# Fitting a nanobody to the loops of primo-2

A tryptophan, the largest of the amino acids, sits in a loop among acidic residues and histidines in primo-2, the low molecular weight phosphotyrosine protein phosphatase 2 of Drosophila melanogaster. This protein is the target for a nanobody. Nothing here is measured in a lab: the structures are computed, and each outcome is judged by how a prediction rates the interface.

Target sequence: MGKRSQKSSVLMVCVGNLCRSPIAEAVMRDLVARAGLQGEWHVESAGIEDWHSGHQPDERALNVLARHNIEYNGKARVLAPEDFLEFDYIFAMDLSNLAALRRMAPKGTTAKLLILGNFGLKPDERIIEDPYYDIGEASFEEIYRQCSIACRNFLKQARLKQIM

Starting nanobody: EVQLVESGGGLVQPGGSLTLSCAASGSTFSIYALAWYRQAPGKKRELVAGITSGGRTRYMDSVKGRFTISRDNAKNSVYLQMNSLRAEDTAVYYCAAHTWSEPYSRLDYWGQGTLVTVSS

A model of the two together, with the target as the first chain:
């Protein structure tokens, strides 16, 4: 009989780890902290591509988080094969991300590969769209809204053990 | 440093086609994300289409199925094939390159713009 991990673990993934997944990570971490669950949950984010490794998030993502009183100090990193074995949940923002995750997953992957927006968002809002090429901060604020709903609903379902 | 020059704009009838080209000078074109933006009179500049260095594309909803963005790294060029043009596509079209050389944001390089007029 071995000791089991004491934390549930979540990895938020988008292409570059600059725009969507840092917001999702920050929102989830904040929800966990406000619920008093920081001893039970581990949250990170990563990118499918290594273009931005070591860089801070897009300034627009940081500005939106700051307006919602959420501090974020993470740096971009690329998804590694070990993540598929070490995280319980790996969240894609869109269908392209999910397809990439499935293609990259090594044999023996134990992580659940899921669309974040499937948790509590209406069907026409479930894809958290890539804002990289957008001008201004409006789409980043929408991403914050989507992530807030999805992370809250995911955490509720996970605590009720309703996630397959 | 990258300099971008658009070409291919002009007057076209509704339902017609145009190909916009953007030639880049300078080094390292292949590492940039490239995009076409447009600005109609009295409106904000908006993304039309983007393409990453790895070739993944994105389109605004109103142009999906009608416009195709592509890149040719050997020619340091990005293209926008515009089919089934409509009056509402009338705008100045700008080529842009996005970089990640600085931690607080990406450097944006913009072309001068090329006018597309769709008129019967």
């Amino acid at each position: 009989m071995g000791k089991r991990s004491q934390k549930s673990s979540v990895l938020m993934v988008c292409v570059g780890n600059l725009c969507r997944s840092p917001i999702a990570e920050a929102v989830m971490r904040d929800l966990v902290a406000r619920a008093g669950l920081q001893g039970e949950w581990h949250v990170e984010s990563a990118g499918i591509e290594d273009w931005h490794s070591g860089h801070q998030p897009d300034e627009r993502a940081l500005n939106v988080l700051a307006r919602h009183n959420i501090e974020y100090n993470g740096k971009a990193r690329v998804l590694a094969p070990e993540d598929f074995l070490e995280f319980d949940y790996i969240f894609a923002m869109d269908l392209s991300n999910l397809a990439a995750l499935r293609r990259m997953a090594p044999k023996g992957t134990t992580a659940k590969l899921l669309i974040l927006g499937n948790f509590g968002l209406k069907p026409d809002e479930r894809i958290i769209e890539d804002p990289y090429y957008d001008i201004g901060e409006a789409s980043f604020e929408e991403i914050y809204r989507q992530c807030s709903i999805a992370c809250r609903n995911f955490l509720k379902q996970a605590r009720l053990k309703q996630i397959m | 440093e990258v300099q971008l020059v658009e070409s291919g704009g002009g007057l076209v009838q509704p339902g017609g086609s145009l190909t916009l080209s953007c030639a880049a000078s300078g080094s390292t074109f292949s590492i940039y994300a490239l995009a076409w933006y447009r600005q109609a009179p009295g409106k904000k500049r908006e993304l039309v289409a983007g393409i990453t260095s790895g070739g993944r594309t994105r389109y605004m909803d109103s142009v999906k199925g009608r416009f195709t963005i592509s890149r040719d790294n050997a020619k340091n060029s990005v293209y926008l094939q515009m089919n089934s043009l409509r009056a509402e596509d009338t705008a100045v079209y700008y080529c842009a390159a996005h970089t990640w050389s600085e931690p607080y944001s990406r450097l944006d390089y913009w072309g001068q713009g090329t006018l597309v007029t769709v008129s019967s």

Residues are numbered sequentially along each chain, not by an antibody scheme. Each step mutates the parent sequence, the best design so far.

## The three binding loops

What do Ala35 to Val in the nanobody's CDR1 and Pro103 to Tyr in CDR3 achieve?

The variant scores as poorly as the start, which remains the parent sequence. Neither is placed reliably on the target, so there are no contacts to compare.

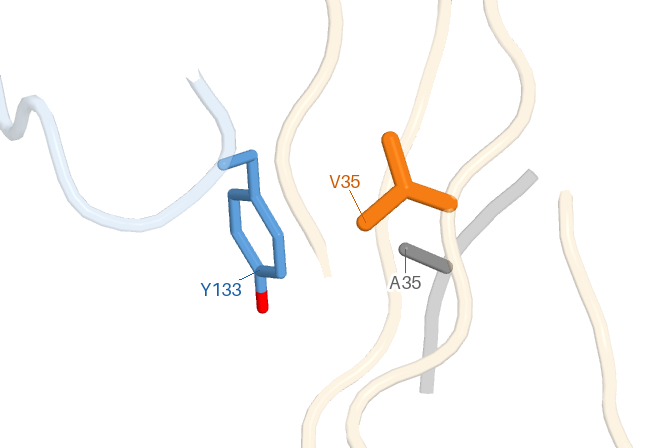
Ala35 to Val near target Tyr133, with the old side chain gray, the new one orange and the target blue. Only one of the repeated predictions is pictured each time, with dashes for its possible hydrogen bonds; a bond that most other predictions lack is treated as absent in the text.

How do Ser53 to His in CDR2 and Ser105 to Gly in CDR3 fare?

They come out far ahead in the prediction and are kept. A definite pose appears, with His53 lying against target Trp51, while Gly105 makes no lasting contact. A ring plausibly covers tryptophan better than serine can, though glycine may also help by letting CDR3 bend.

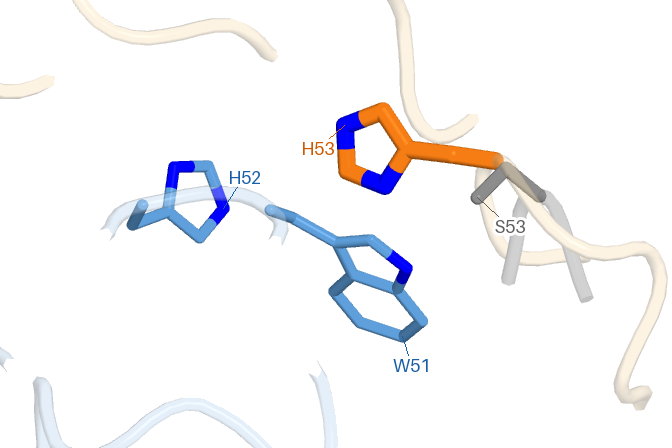
Ser53 to His beside target Trp51 and His52.

What follows from His53 to Tyr, framework Asp61 to Lys, and Tyr104 to Ser and Leu107 to Glu in CDR3?

This step scores far above the parent sequence and replaces it. Tyr53 still rests on target Trp51, position 104 shifts from grazing target Glu59 to grazing Gln56, and positions 61 and 107 stay out of contact. Binder Ala33 leaves target Tyr132, but binder Tyr32 gains a hydrogen bond to target Glu49 and packing against Trp51 and His52. That may explain the gain, although no single mutation can be credited.

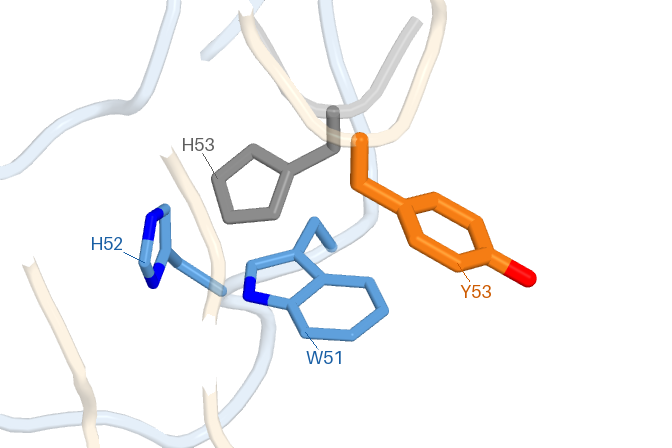
His53 to Tyr beside target Trp51 and His52.

## CDR2

What happens with Gly50 to Phe, Tyr53 to Ile and Arg58 to Val?

The trio falls far behind in the prediction and is dropped. In the parent sequence, Gly50 skims target Tyr133, Tyr53 meets Trp51, and Arg58 lies against Tyr133 and Asp130, giving the latter a salt bridge and a hydrogen bond to its backbone. The variant has no dependable pose. Valine cannot supply those polar links, and phenylalanine may crowd Tyr133.

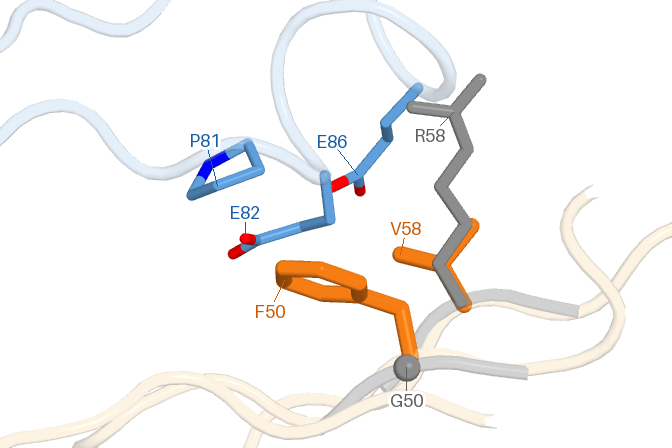
Arg58 to Val and Gly50 to Phe, with the old binder overlaid on the new pose near target Pro81, Glu82 and Glu86.

## CDR1 and supporting positions

Where do Lys61 to Asp in the framework, with Ala97 to Thr and Glu107 to Thr in CDR3, leave the design?

It comes out slightly ahead, and all three carry forward. None of these positions steadily touches the target, so the effect is presumably indirect. Binder Ser30 now packs against target Trp51, and Tyr32 against Glu49. Meanwhile binder Trp100 loses a hydrogen bond to target His55, and Arg106 its packing against Tyr132.

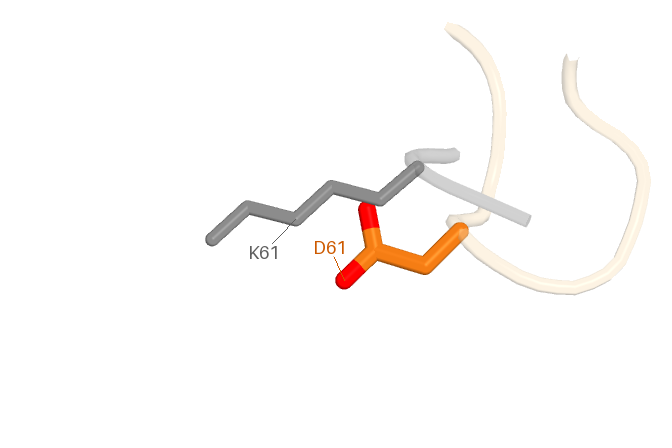
Lys61 to Asp, with no target residue near enough to draw.

How does Ala33 to Ser in CDR1 do alongside Thr97 to Ala?

The pair probably scores below the parent sequence and is set aside. Ser33 keeps alanine's packing against target Tyr132 and Tyr133 and adds a hydrogen bond to Tyr132, but the new packing by binder Ser30 and Tyr32 disappears. An extra hydrogen bond need not improve an interface.

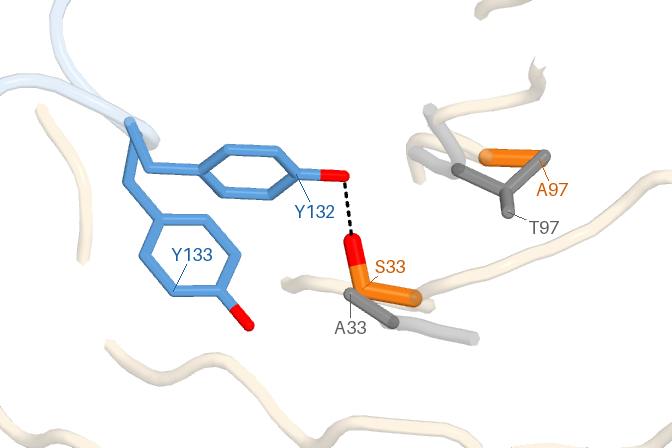
Ala33 to Ser and Thr97 to Ala, with target Tyr132 and Tyr133.

What if Thr97 to Ala comes with Phe29 to Ser in CDR1?

This variant lands slightly behind and is not kept. Ser29 brushes target Trp51, where Phe29 has no regular contact. Binder Trp100 gains packing with target Gln56, and Arg106 with Tyr132. The same Ser30 and Tyr32 contacts vanish again, suggesting that Thr97 helps position CDR1 in this parent sequence.

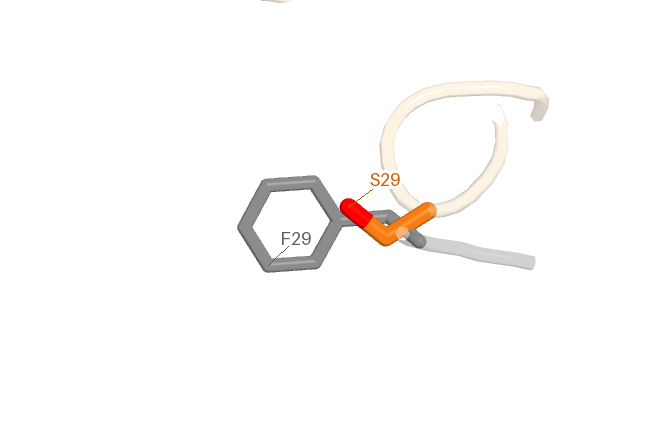
Phe29 to Ser, with no target residue in drawing range.

## CDR2 and its partner loops

What comes of combining Ala33 to Ser, Gly50 to His, Ile51 to Leu, Arg58 to Tyr and Ser104 to Tyr?

The combination scores far below the parent sequence and is discarded. Beforehand, binder residues 33, 50, 51 and 58 all border target Tyr133, Arg58 bonds to the Asp130 backbone, and Ser104 grazes Gln56. Afterward, the model cannot settle on a pose. Bulk at 50 and loss of charge at 58 are again suspects, but neither is tested alone.

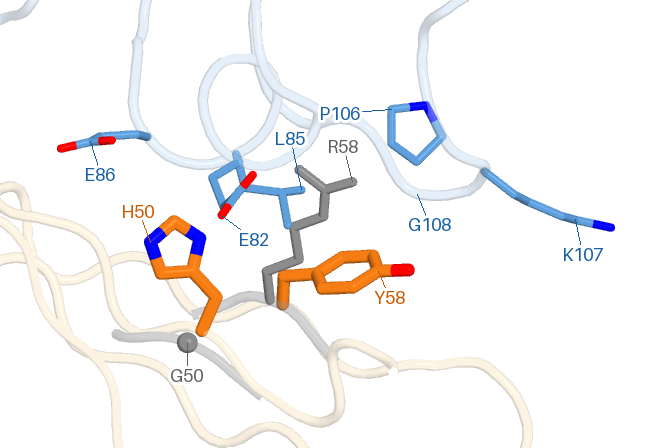
Arg58 to Tyr and Gly50 to His, with the old binder overlaid on the new pose near target Glu82, Leu85, Glu86 and Lys107.

And Gly50 to Trp and Ile51 to Tyr, with Trp100 to Asn, Pro103 to Asn and Gly105 to His in CDR3?

These come out far behind, so the parent sequence stands. Its Trp100 spreads across target Leu18, His52, His55 and Asp58, while its Pro103 backbone bonds to Gln56, which Gly105 just reaches. The variant has no trustworthy placement. Asparagine probably cannot replace tryptophan's broad surface, and large rings at 50 and 51 may not fit beside target Tyr133.

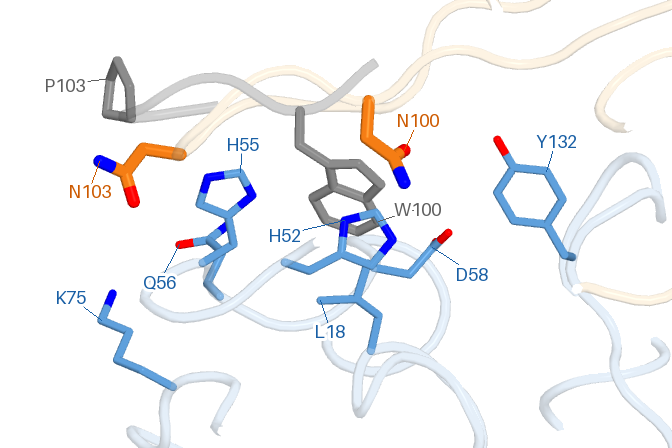
Trp100 to Asn and Pro103 to Asn, with target residues including Leu18, His52, His55, Gln56 and Asp58.

What is the effect of Phe29 to Val, Ser30 to Arg, Gly54 to Ser, Arg58 to Lys and Thr97 to Ala?

The set scores above the parent sequence and takes its place. Lys58 preserves the hydrogen bond to the target's Asp130 backbone and the packing against Tyr133, as suits another long, positive side chain. Arg30 keeps contact with target Trp51, Ser54 brushes Glu49, and positions 29 and 97 make no steady contact. Binder Trp100 trades target His52 and Asp58 for Trp51, and Arg106 regains Tyr132. The credit cannot be divided, but Thr97 is evidently dispensable here.

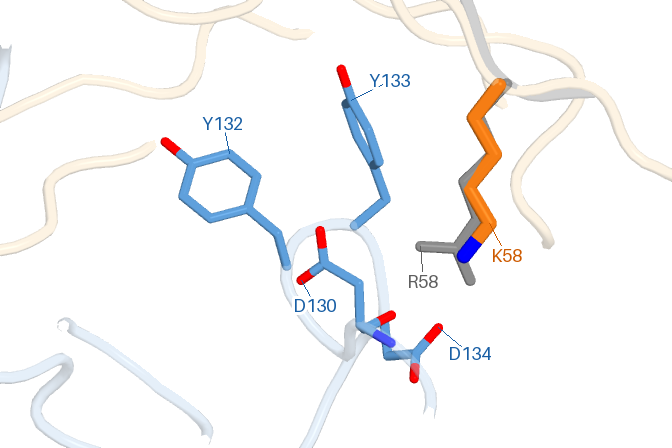
Arg58 to Lys among target Asp130, Tyr132, Tyr133 and Asp134.

## The framework and the rim

Does framework Met60 to Ala matter?

It scores about level and is not adopted. Neither side chain engages the target.

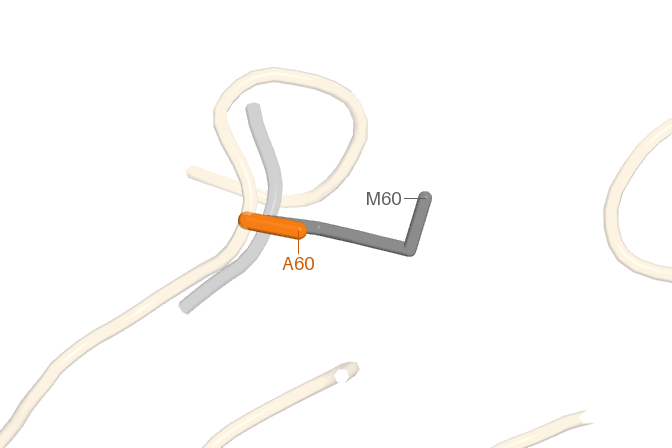
Met60 to Ala, with no target residue close enough to show.

What about Ser54 to Ala with Ser104 to His?

The prediction is roughly a tie, leaving the parent sequence in place. Position 54 still grazes target Glu49, and His104 skims Glu59 as well as Gln56. Binder Arg56 gains a salt bridge to target Asp130, perhaps offset by Tyr53 and Trp100 slipping off target Trp51.

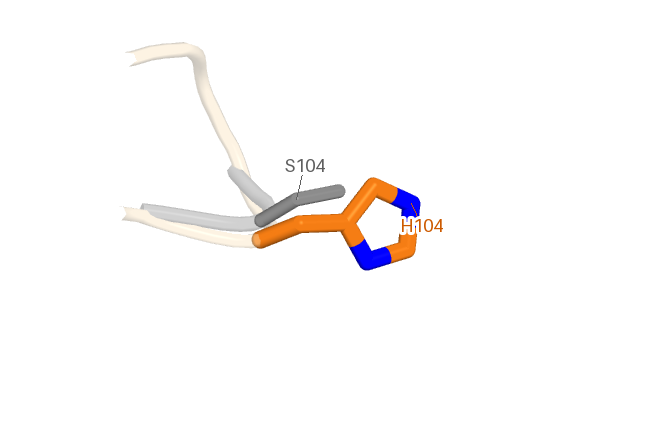
Ser104 to His, with no target residue within drawing distance.

How does Ser54 to Gly do alone?

It comes out about even, and Ser54 stays. The faint touch on target Glu49 goes, as does binder Tyr53's packing against Trp51, so neither seems essential by this stage.

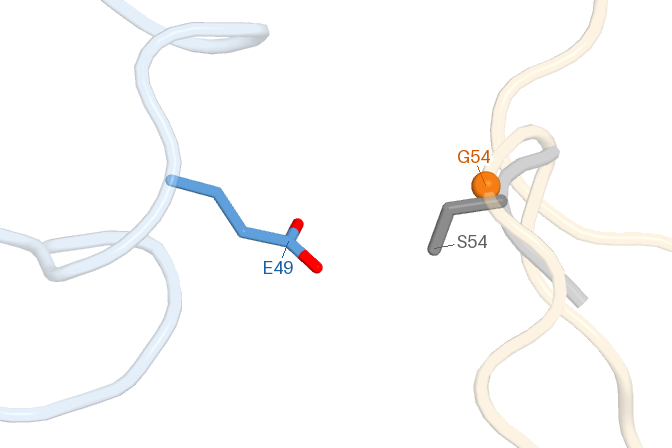
Ser54 to Gly near target Glu49.

Where does Val29 to Phe with Ser104 to His land?

It scores slightly below the parent sequence and is dropped. Position 29 stays out of contact, 104 still brushes target Gln56, and binder Trp100 loses its packing against target Trp51. That loss also accompanies the earlier His104 tie, so the contacts do not explain the dip.

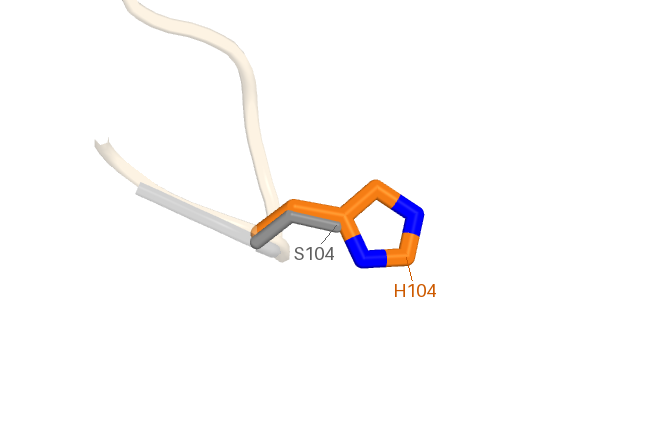
Ser104 to His, with no target residue near enough to appear.

## CDR3

What does Arg106 to Ser do?

It falls far behind in the prediction, so Arg106 is retained. Arginine packs against target Asp58 and Tyr132, forming a salt bridge with the first and a hydrogen bond to the backbone of the second. With serine, no reliable pose remains. This lone mutation shows that the position matters, probably because serine lacks both reach and charge. Those contacts apparently outweigh any repulsion from nearby target Arg60.

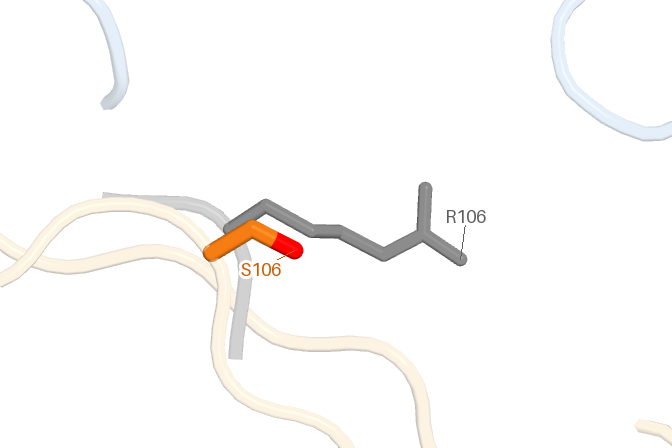
Arg106 to Ser, with the old binder overlaid on the new pose and no target residue close enough to draw.

## The whole interface

The best design comes from the step that introduces Lys58, and it scores far above the start, with a confidently predicted interface.

Final nanobody: EVQLVESGGGLVQPGGSLTLSCAASGSTVRIYALAWYRQAPGKKRELVAGITYSGRTKYMDSVKGRFTISRDNAKNSVYLQMNSLRAEDTAVYYCAAHTWSEPSGRTDYWGQGTLVTVSS

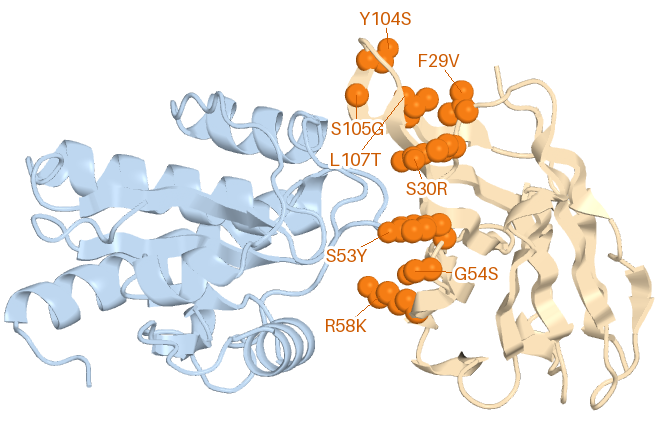
The final complex, with the target pale blue, the binder pale orange and side chains that differ from the start as orange spheres.

The predictions favor a binder that surrounds target Trp51 with broad or long side chains: Arg30, Tyr32, Tyr53 and Trp100. Target Tyr133 is enclosed by binder Ala33, Ala35, Tyr37, Leu47 and His98, while framework Tyr37, Arg45 and Trp110 cover target Ile135. Several of these positions are never varied.

They also favor positive side chains facing the target's acids: Arg106 at Asp58, the best supported case, along with lysine or arginine at binder position 58 by Asp130, and Arg56 at Glu49. Binder position 54 accepts several small residues, and 60 tolerates alanine. The clearest thing to avoid is a short, neutral residue at 106. On the evidence of combined mutations only, the predictions also disfavor bulk at 50, an uncharged residue at 58 and the loss of Trp100.